Scientist: The target is a class I SAM-dependent methyltransferase from Bacteroidales.

Target sequence: MQSRQLNRRQYFNELATTSEKYFIPYIKRYRQVGKGTKVLEIGCGDGGNLLPFSRMGCDVVGVDMAEGRIRDARKFFQENGAKGRFIASDVFLLKELRHQFDLIVCHDVIEHIDDKEEFMHKCKQLLKTPGGGNFHVLSCLADAFRWASADMPKPLPLAPAFLSPASDEIV

Starting antibody Fv, numbered sequentially along each chain: VH: QVQLKESGPDLVQPSQTLSLTCTVSGFSFLLSRFHWVRQPPGKGLEWVGTLTNNGKTYYNSALKSRLSISRDTSKNQVFLKLSSLETEDTAMYYCTREDLWAENSEGMDYWGQGTSVTVSS VL: DIQMTQTTSSLSASLGDRVTFSCRASQDVDIFLNWYQQKPDGTVKLLIFYTKNLASGVPSRFSGSGSGTDYSLTIANLEQEDFATYFCQQEDDSLRTFGSGTKLEIK

A model of the two together, with the target as the first chain:
Amino acid sequence: MQSRQLNRRQYFNELATTSEKYFIPYIKRYRQVGKGTKVLEIGCGDGGNLLPFSRMGCDVVGVDMAEGRIRDARKFFQENGAKGRFIASDVFLLKELRHQFDLIVCHDVIEHIDDKEEFMHKCKQLLKTPGGGNFHVLSCLADAFRWASADMPKPLPLAPAFLSPASDEIV
Amino acid sequence: QVQLKESGPDLVQPSQTLSLTCTVSGFSFLLSRFHWVRQPPGKGLEWVGTLTNNGKTYYNSALKSRLSISRDTSKNQVFLKLSSLETEDTAMYYCTREDLWAENSEGMDYWGQGTSVTVSS
Amino acid sequence: DIQMTQTTSSLSASLGDRVTFSCRASQDVDIFLNWYQQKPDGTVKLLIFYTKNLASGVPSRFSGSGSGTDYSLTIANLEQEDFATYFCQQEDDSLRTFGSGTKLEIK
Repeated sequence: MQSRQLNRRQYFNELATTSEKYFIPYIKRYRQVGKGTKVLEIGCGDGGNLLPFSRMGCDVVGVDMAEGRIRDARKFFQENGAKGRFIASDVFLLKELRHQFDLIVCHDVIEHIDDKEEFMHKCKQLLKTPGGGNFHVLSCLADAFRWASADMPKPLPLAPAFLSPASDEIV
Repeated sequence: QVQLKESGPDLVQPSQTLSLTCTVSGFSFLLSRFHWVRQPPGKGLEWVGTLTNNGKTYYNSALKSRLSISRDTSKNQVFLKLSSLETEDTAMYYCTREDLWAENSEGMDYWGQGTSVTVSS
Repeated sequence: DIQMTQTTSSLSASLGDRVTFSCRASQDVDIFLNWYQQKPDGTVKLLIFYTKNLASGVPSRFSGSGSGTDYSLTIANLEQEDFATYFCQQEDDSLRTFGSGTKLEIK
């Protein structure tokens, strides 16, 4: 029990570090990210990627199908004094989210999508219009993020691969 | 102004099926998780079941074989059906809501007034 | 299923008193423990979510604490409106199990 809780918290912190050190600087090459930026993560898991966005003053929303992951995300944000909204849902059912976001993050999600063109089309509907072309898919091959929670985690490796920014195409 | 209003028959007979409706307004139906909670006379609160915004249901294990919770999103309604009624099913039935959009609000933060159901022959 | 135990069925106290309600879970429920107030007219309100966070509009004289299997609700400086029944409820799984409740009565 305690070691599984420590592993989940450690994974959350590792993702937050990776997001702060690699994802956010990469995105900033192509757009401003800061106070008032509306960020959605599809497949947010325990919310680690969103923590540094929230600390920068972004309005963050995380969506994941797994209710247990969303409960953990809310817990970890509370523990860190961070603000964010986390919803256990199919994001595309939430019509209220259409045209709301400046930025969409998908981390380790796209490789599991059967119809990638339909997925990208649906994601574009969540972006603000007319400036809603800023869509960032972070399909990185960071091996540290694929570790199961059953074993003790290894230190996070450097330099995961990233996708091209602001593109309709997955690199 | 958030509203949840339970409705249905106040008197039913054993072996019949109870059908209750919760009609909601003043919030996003799909940004909500709904619960049914009941309270037998003189007793505590008992969770009956949950309907998630994805349409998935979770049921109290003691009631699961007789219970069905469903929705009509076009009418903003949540339904409870409890079959093979027994006198022990006599209770006040509440519809409750979790707000999935709230940043710092969890649990059943909105409760209906409840509807009284008596199961008697 | 997770069982929630409130062994004290009633407490008596006077205005201005400090009272503590206890709740025990059959297993570790982490922080995922809520408290509700039911007034004598049947009205139910969320008081505390995730062990210690006050719900909107709840006075600061209410506080929550606990971890693992043991949780507490405390009311400082009791007021007339606080004489009610208090329920704990867990949400560490997909179920929503309530405790049996503790009634607070005027001494």

All structures and outcomes here are computed, and none is measured.

What does VH S28G + VL D93E do?

Colleague: It comes out level with the parent in the prediction. Glycine gives up the hydrogen bond from VH S28 in CDR-H1 to target E96, while VL E93 in CDR-L3 gains a backbone hydrogen bond to target R71. These may offset each other. The parent stays.

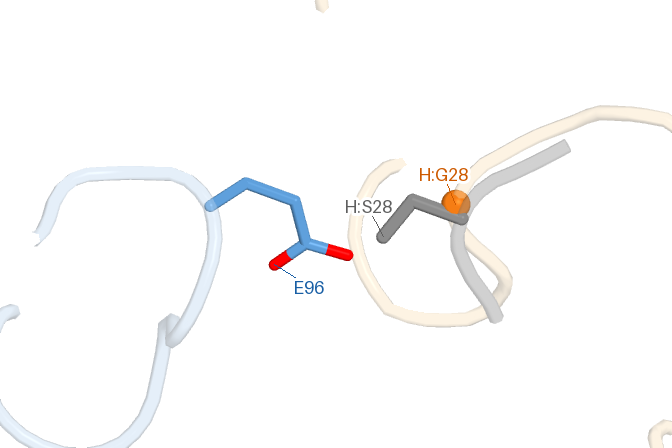
VH S28G beside target E96, with the old side chain gray, the new one orange and target residues blue. Dashes in these pictures mark polar contacts in a single prediction; only those that persist from model to model count as bonds in the text.

Scientist: And VH E103P, in CDR-H3?

Colleague: That falls far behind in the prediction. Glutamate lies against target G84 and R85, and with proline the model cannot place the antibody reliably. Losing a negative charge near arginine may contribute.

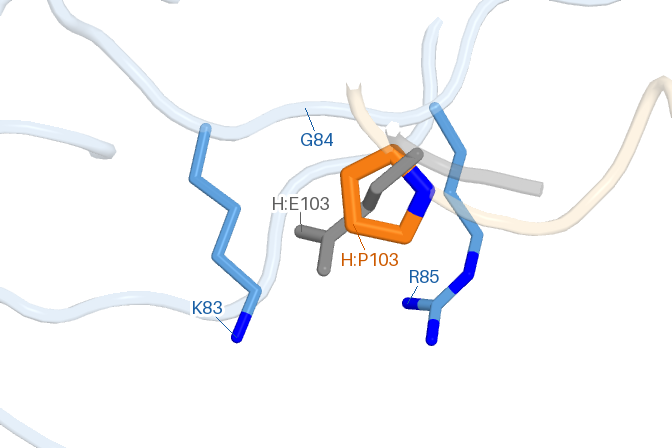
VH E103P with target K83, G84 and R85.

Scientist: What about VH N54T, in CDR-H2?

Colleague: The prediction is essentially unchanged, so the parent stays. Asparagine hydrogen-bonds to target S89 and the backbone of D90, whereas threonine simply rests against S89. Those bonds appear dispensable.

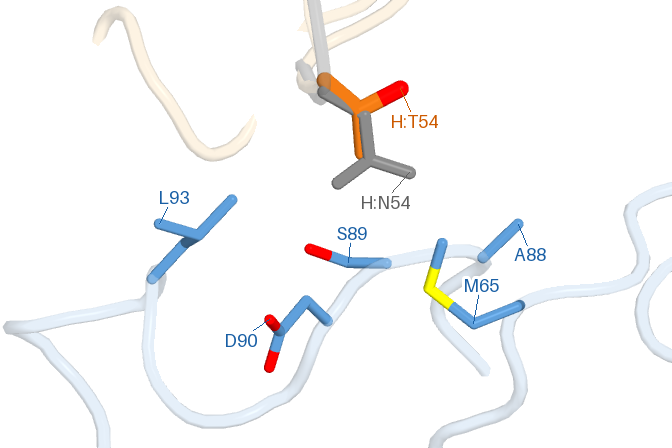
VH N54T with target A88, S89 and D90.

Scientist: How does VH E103W + VL I31P fare?

Colleague: It lands far behind, with no trustworthy pose. The mutations replace the glutamate beside target G84 and R85 and the CDR-L1 isoleucine against target K75. Tryptophan's bulk or proline's rigidity could be responsible, but this variant cannot separate them.

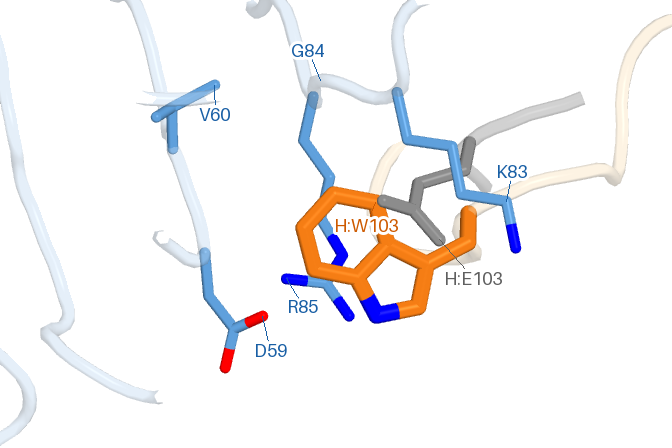
VH E103W with target K83, G84 and R85.

Scientist: And VH N53I + VL I31L?

Colleague: This variant also comes out far behind, its placement uncertain. Isoleucine cannot make the side-chain hydrogen bond that VH N53, in CDR-H2, offers target S89, and leucine reshapes the side chain that meets target K75. Either could matter.

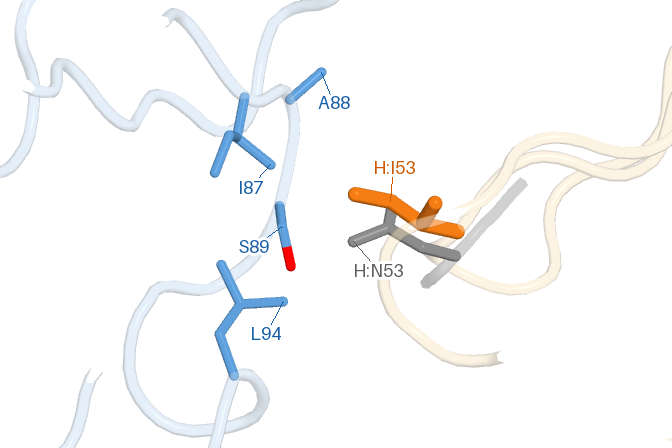
VH N53I with target I87, A88, S89 and L94.

Scientist: What happens with VL I31W + VL D93E?

Colleague: The prediction puts it behind the parent. Tryptophan fails to keep isoleucine's contact with target K75, and VL E93 only grazes target R71, as aspartate does. VL Y50 picks up target K75 and E79, but VH L100 leaves target I87. Perhaps the large ring fits poorly and shifts the interface.

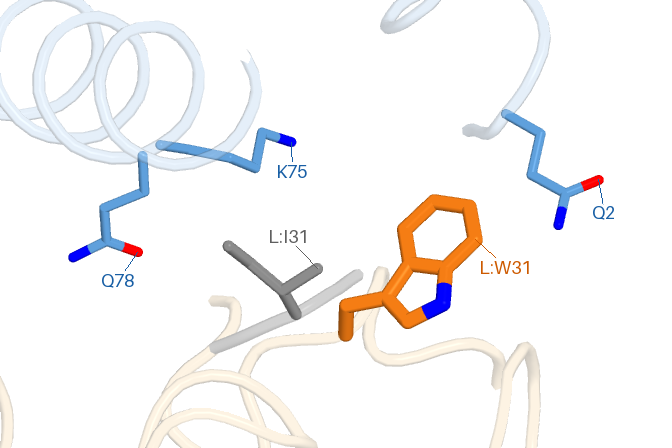
VL I31W with target K75 and Q78.

Scientist: What about VH N54T + VL D93P?

Colleague: It comes out ahead in the prediction and becomes the parent. Threonine again rests on target S89, while proline sits against target E67 and R71, on a helix aspartate hardly reaches. VH E98 gains a salt bridge to target R74, though VL D92 loses its backbone hydrogen bond to R71. Since VH N54T alone is level, proline probably supplies the gain, alone or through the pairing.

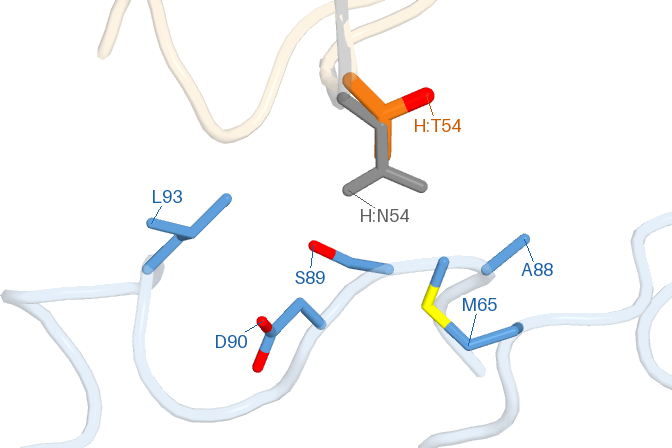
VH N54T with target A88, S89 and D90.

Scientist: How does VH E103P do on this parent?

Colleague: It ends up far behind. Here glutamate hydrogen-bonds to the backbone of target G84, but proline keeps only the contact with R85. The VH N53 bond to target S89 and the VH E98 bridge to target R74 also vanish.

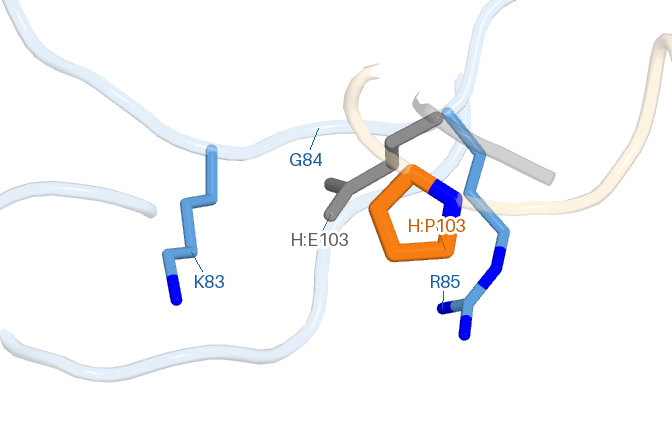
VH E103P with target K83, G84 and R85.

Scientist: And VH E103D + VL N53T?

Colleague: The two designs come out about even, and the parent stays. The shorter aspartate leaves target G84 but forms a salt bridge with R85, while VH N104 bonds to the G84 backbone. In CDR-L2, threonine preserves asparagine's hydrogen bond to target Q78. Retaining charge and polarity may explain the tolerance, despite losses elsewhere.

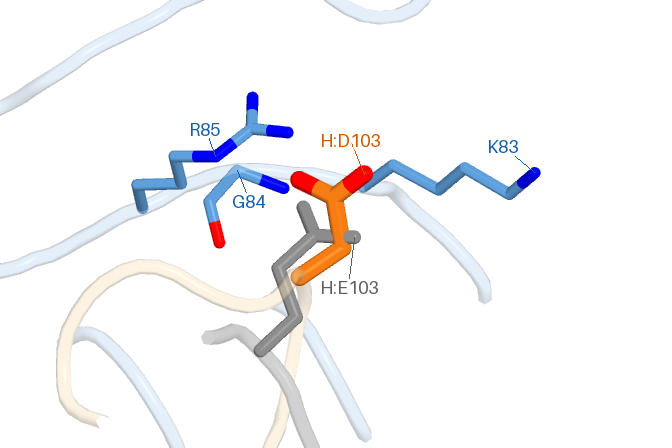
VH E103D with target K83, G84 and R85.

Scientist: What does VH E103P + VL N53D give?

Colleague: A tie in the prediction, so neither mutation is kept. Proline lies against target K83 and R85, and aspartate loses the hydrogen bond to target Q78. The contacts don't explain why this pair holds up when proline alone does so poorly. Evidently an acid at VH 103 is not always required.

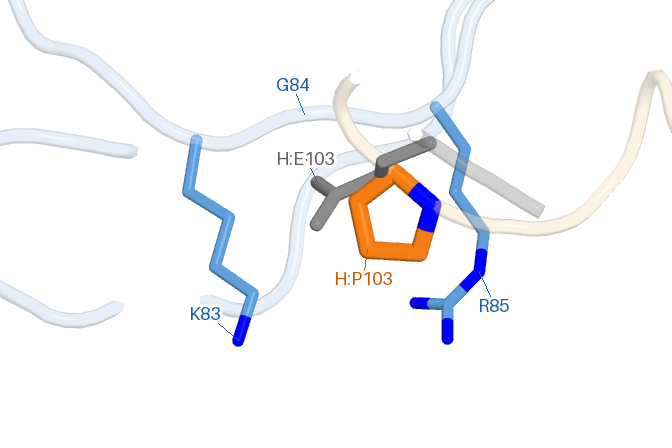
VH E103P with target K83, G84 and R85.

Scientist: What about VH S28R + VH N53I?

Colleague: It trails far behind, and the model settles on no dependable pose. In the parent, VH S28 hydrogen-bonds to target E96, and VH N53 to target S89 and the A88 backbone. Both variants with VH N53I fare badly, suggesting this spot prefers a polar side chain, though the mutation never appears alone.

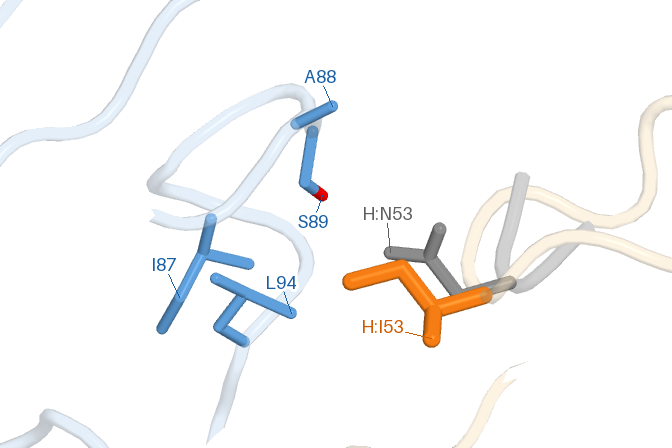
VH N53I with target I87, A88, S89 and L94.

Scientist: And VH R33D, in CDR-H1?

Colleague: This one comes out ahead and is the new parent. Arginine forms a salt bridge with target E67 in the starting design, but by now it sits near target R74, positive against positive. Aspartate makes no lasting target contact, so the gain plausibly comes from relieving repulsion.

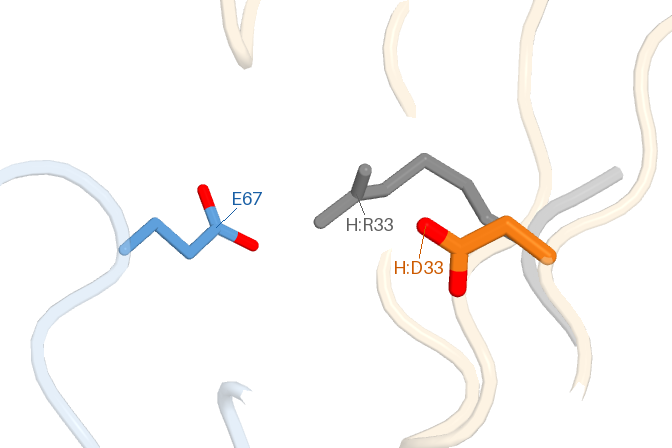
VH R33D with target E67.

Scientist: How about VH L30N + VL L33F?

Colleague: The prediction places it ahead, and both mutations carry forward. VH 30 only brushes the target's L93 to E96 stretch, before and after, and VL 33 has no steady target contact either way. Elsewhere, VH N53 and VH N104 gain hydrogen bonds to the backbones of target A82 or A88, while contacts with target L94, I87 and R74 are lost. The effect may be indirect, through loop shape, and neither mutation can be credited alone.

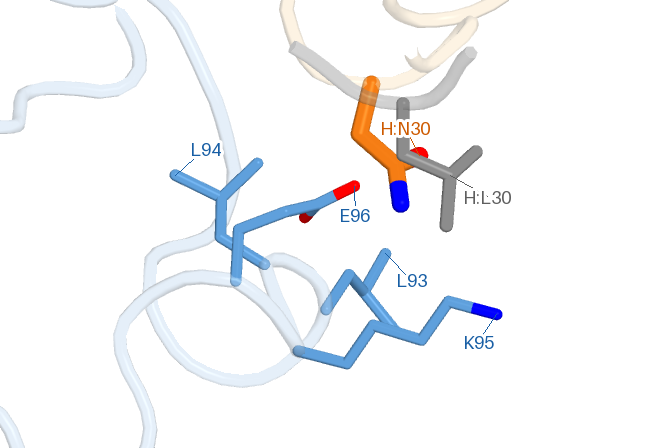
VH L30N with target L93, L94, K95 and E96.

Scientist: And VH K56Q + VL Y50H?

Colleague: It comes out behind, so the parent stays. Glutamine loses the salt bridge from VH K56, in CDR-H2, to target E67. In CDR-L2, histidine hydrogen-bonds to target Q78 where tyrosine lay against it. The new bonding apparently does not make up for the lost charge pair, the lost packing, or both.

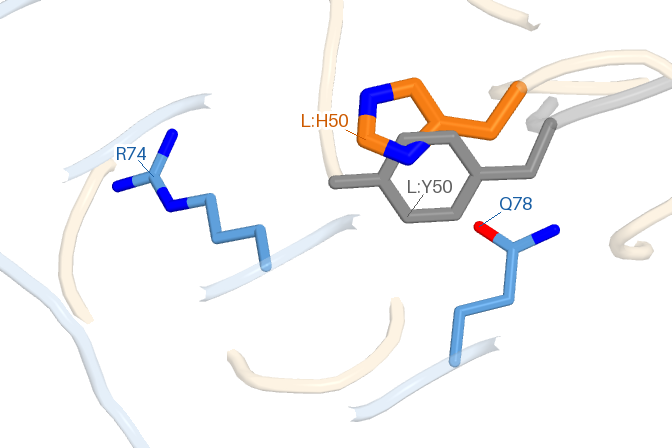
VL Y50H with target R74 and Q78.

Scientist: Which design is best overall?

Colleague: The one carrying VH L30N + VH R33D + VH N54T + VL L33F + VL D93P. It comes out far ahead of the start in the prediction, with a confidently modelled interface.

Its sequence is: VH: QVQLKESGPDLVQPSQTLSLTCTVSGFSFNLSDFHWVRQPPGKGLEWVGTLTNTGKTYYNSALKSRLSISRDTSKNQVFLKLSSLETEDTAMYYCTREDLWAENSEGMDYWGQGTSVTVSS VL: DIQMTQTTSSLSASLGDRVTFSCRASQDVDIFFNWYQQKPDGTVKLLIFYTKNLASGVPSRFSGSGSGTDYSLTIANLEQEDFATYFCQQEDPSLRTFGSGTKLEIK

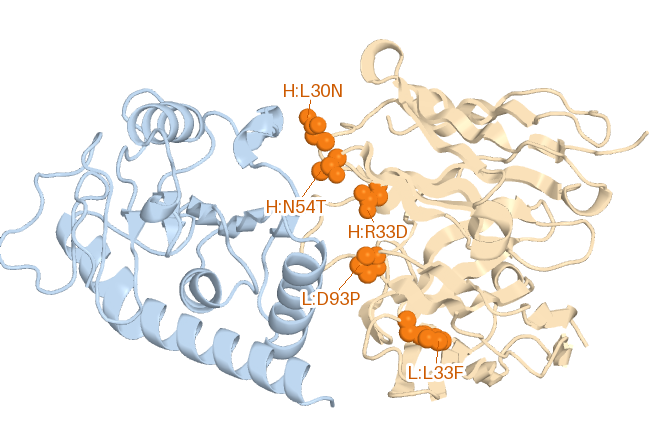
The whole final complex, with the target pale blue, the binder pale orange and side chains that differ from the start as orange spheres.

Scientist: So what does this target want from a binder?

Colleague: The predictions favor a large aromatic at VH W101, covering target V61, R85, I87 and L97, although no variant tests it. Beside it, they generally favor an acid at VH 103 facing target R85, with VH N104 bonding to the neighboring backbone. Small polar side chains suit VH 53 near target A88 and VL 53 at target Q78. VH S28 bonds to target E96 but seems less critical.

Along the target helix, the favored design sets VL I31, F32, Y50 and P93 against R71, K75 and Q78. It pairs VH K56 with target E67, and VL D30 with target K75.

The predictions argue against positive charge at VH 33 near target R74 and, usually, proline at VH 103. More tentatively, since these only appear in pairs, they disfavor isoleucine at VH 53, replacing VL I31 and removing the charge at VH 56.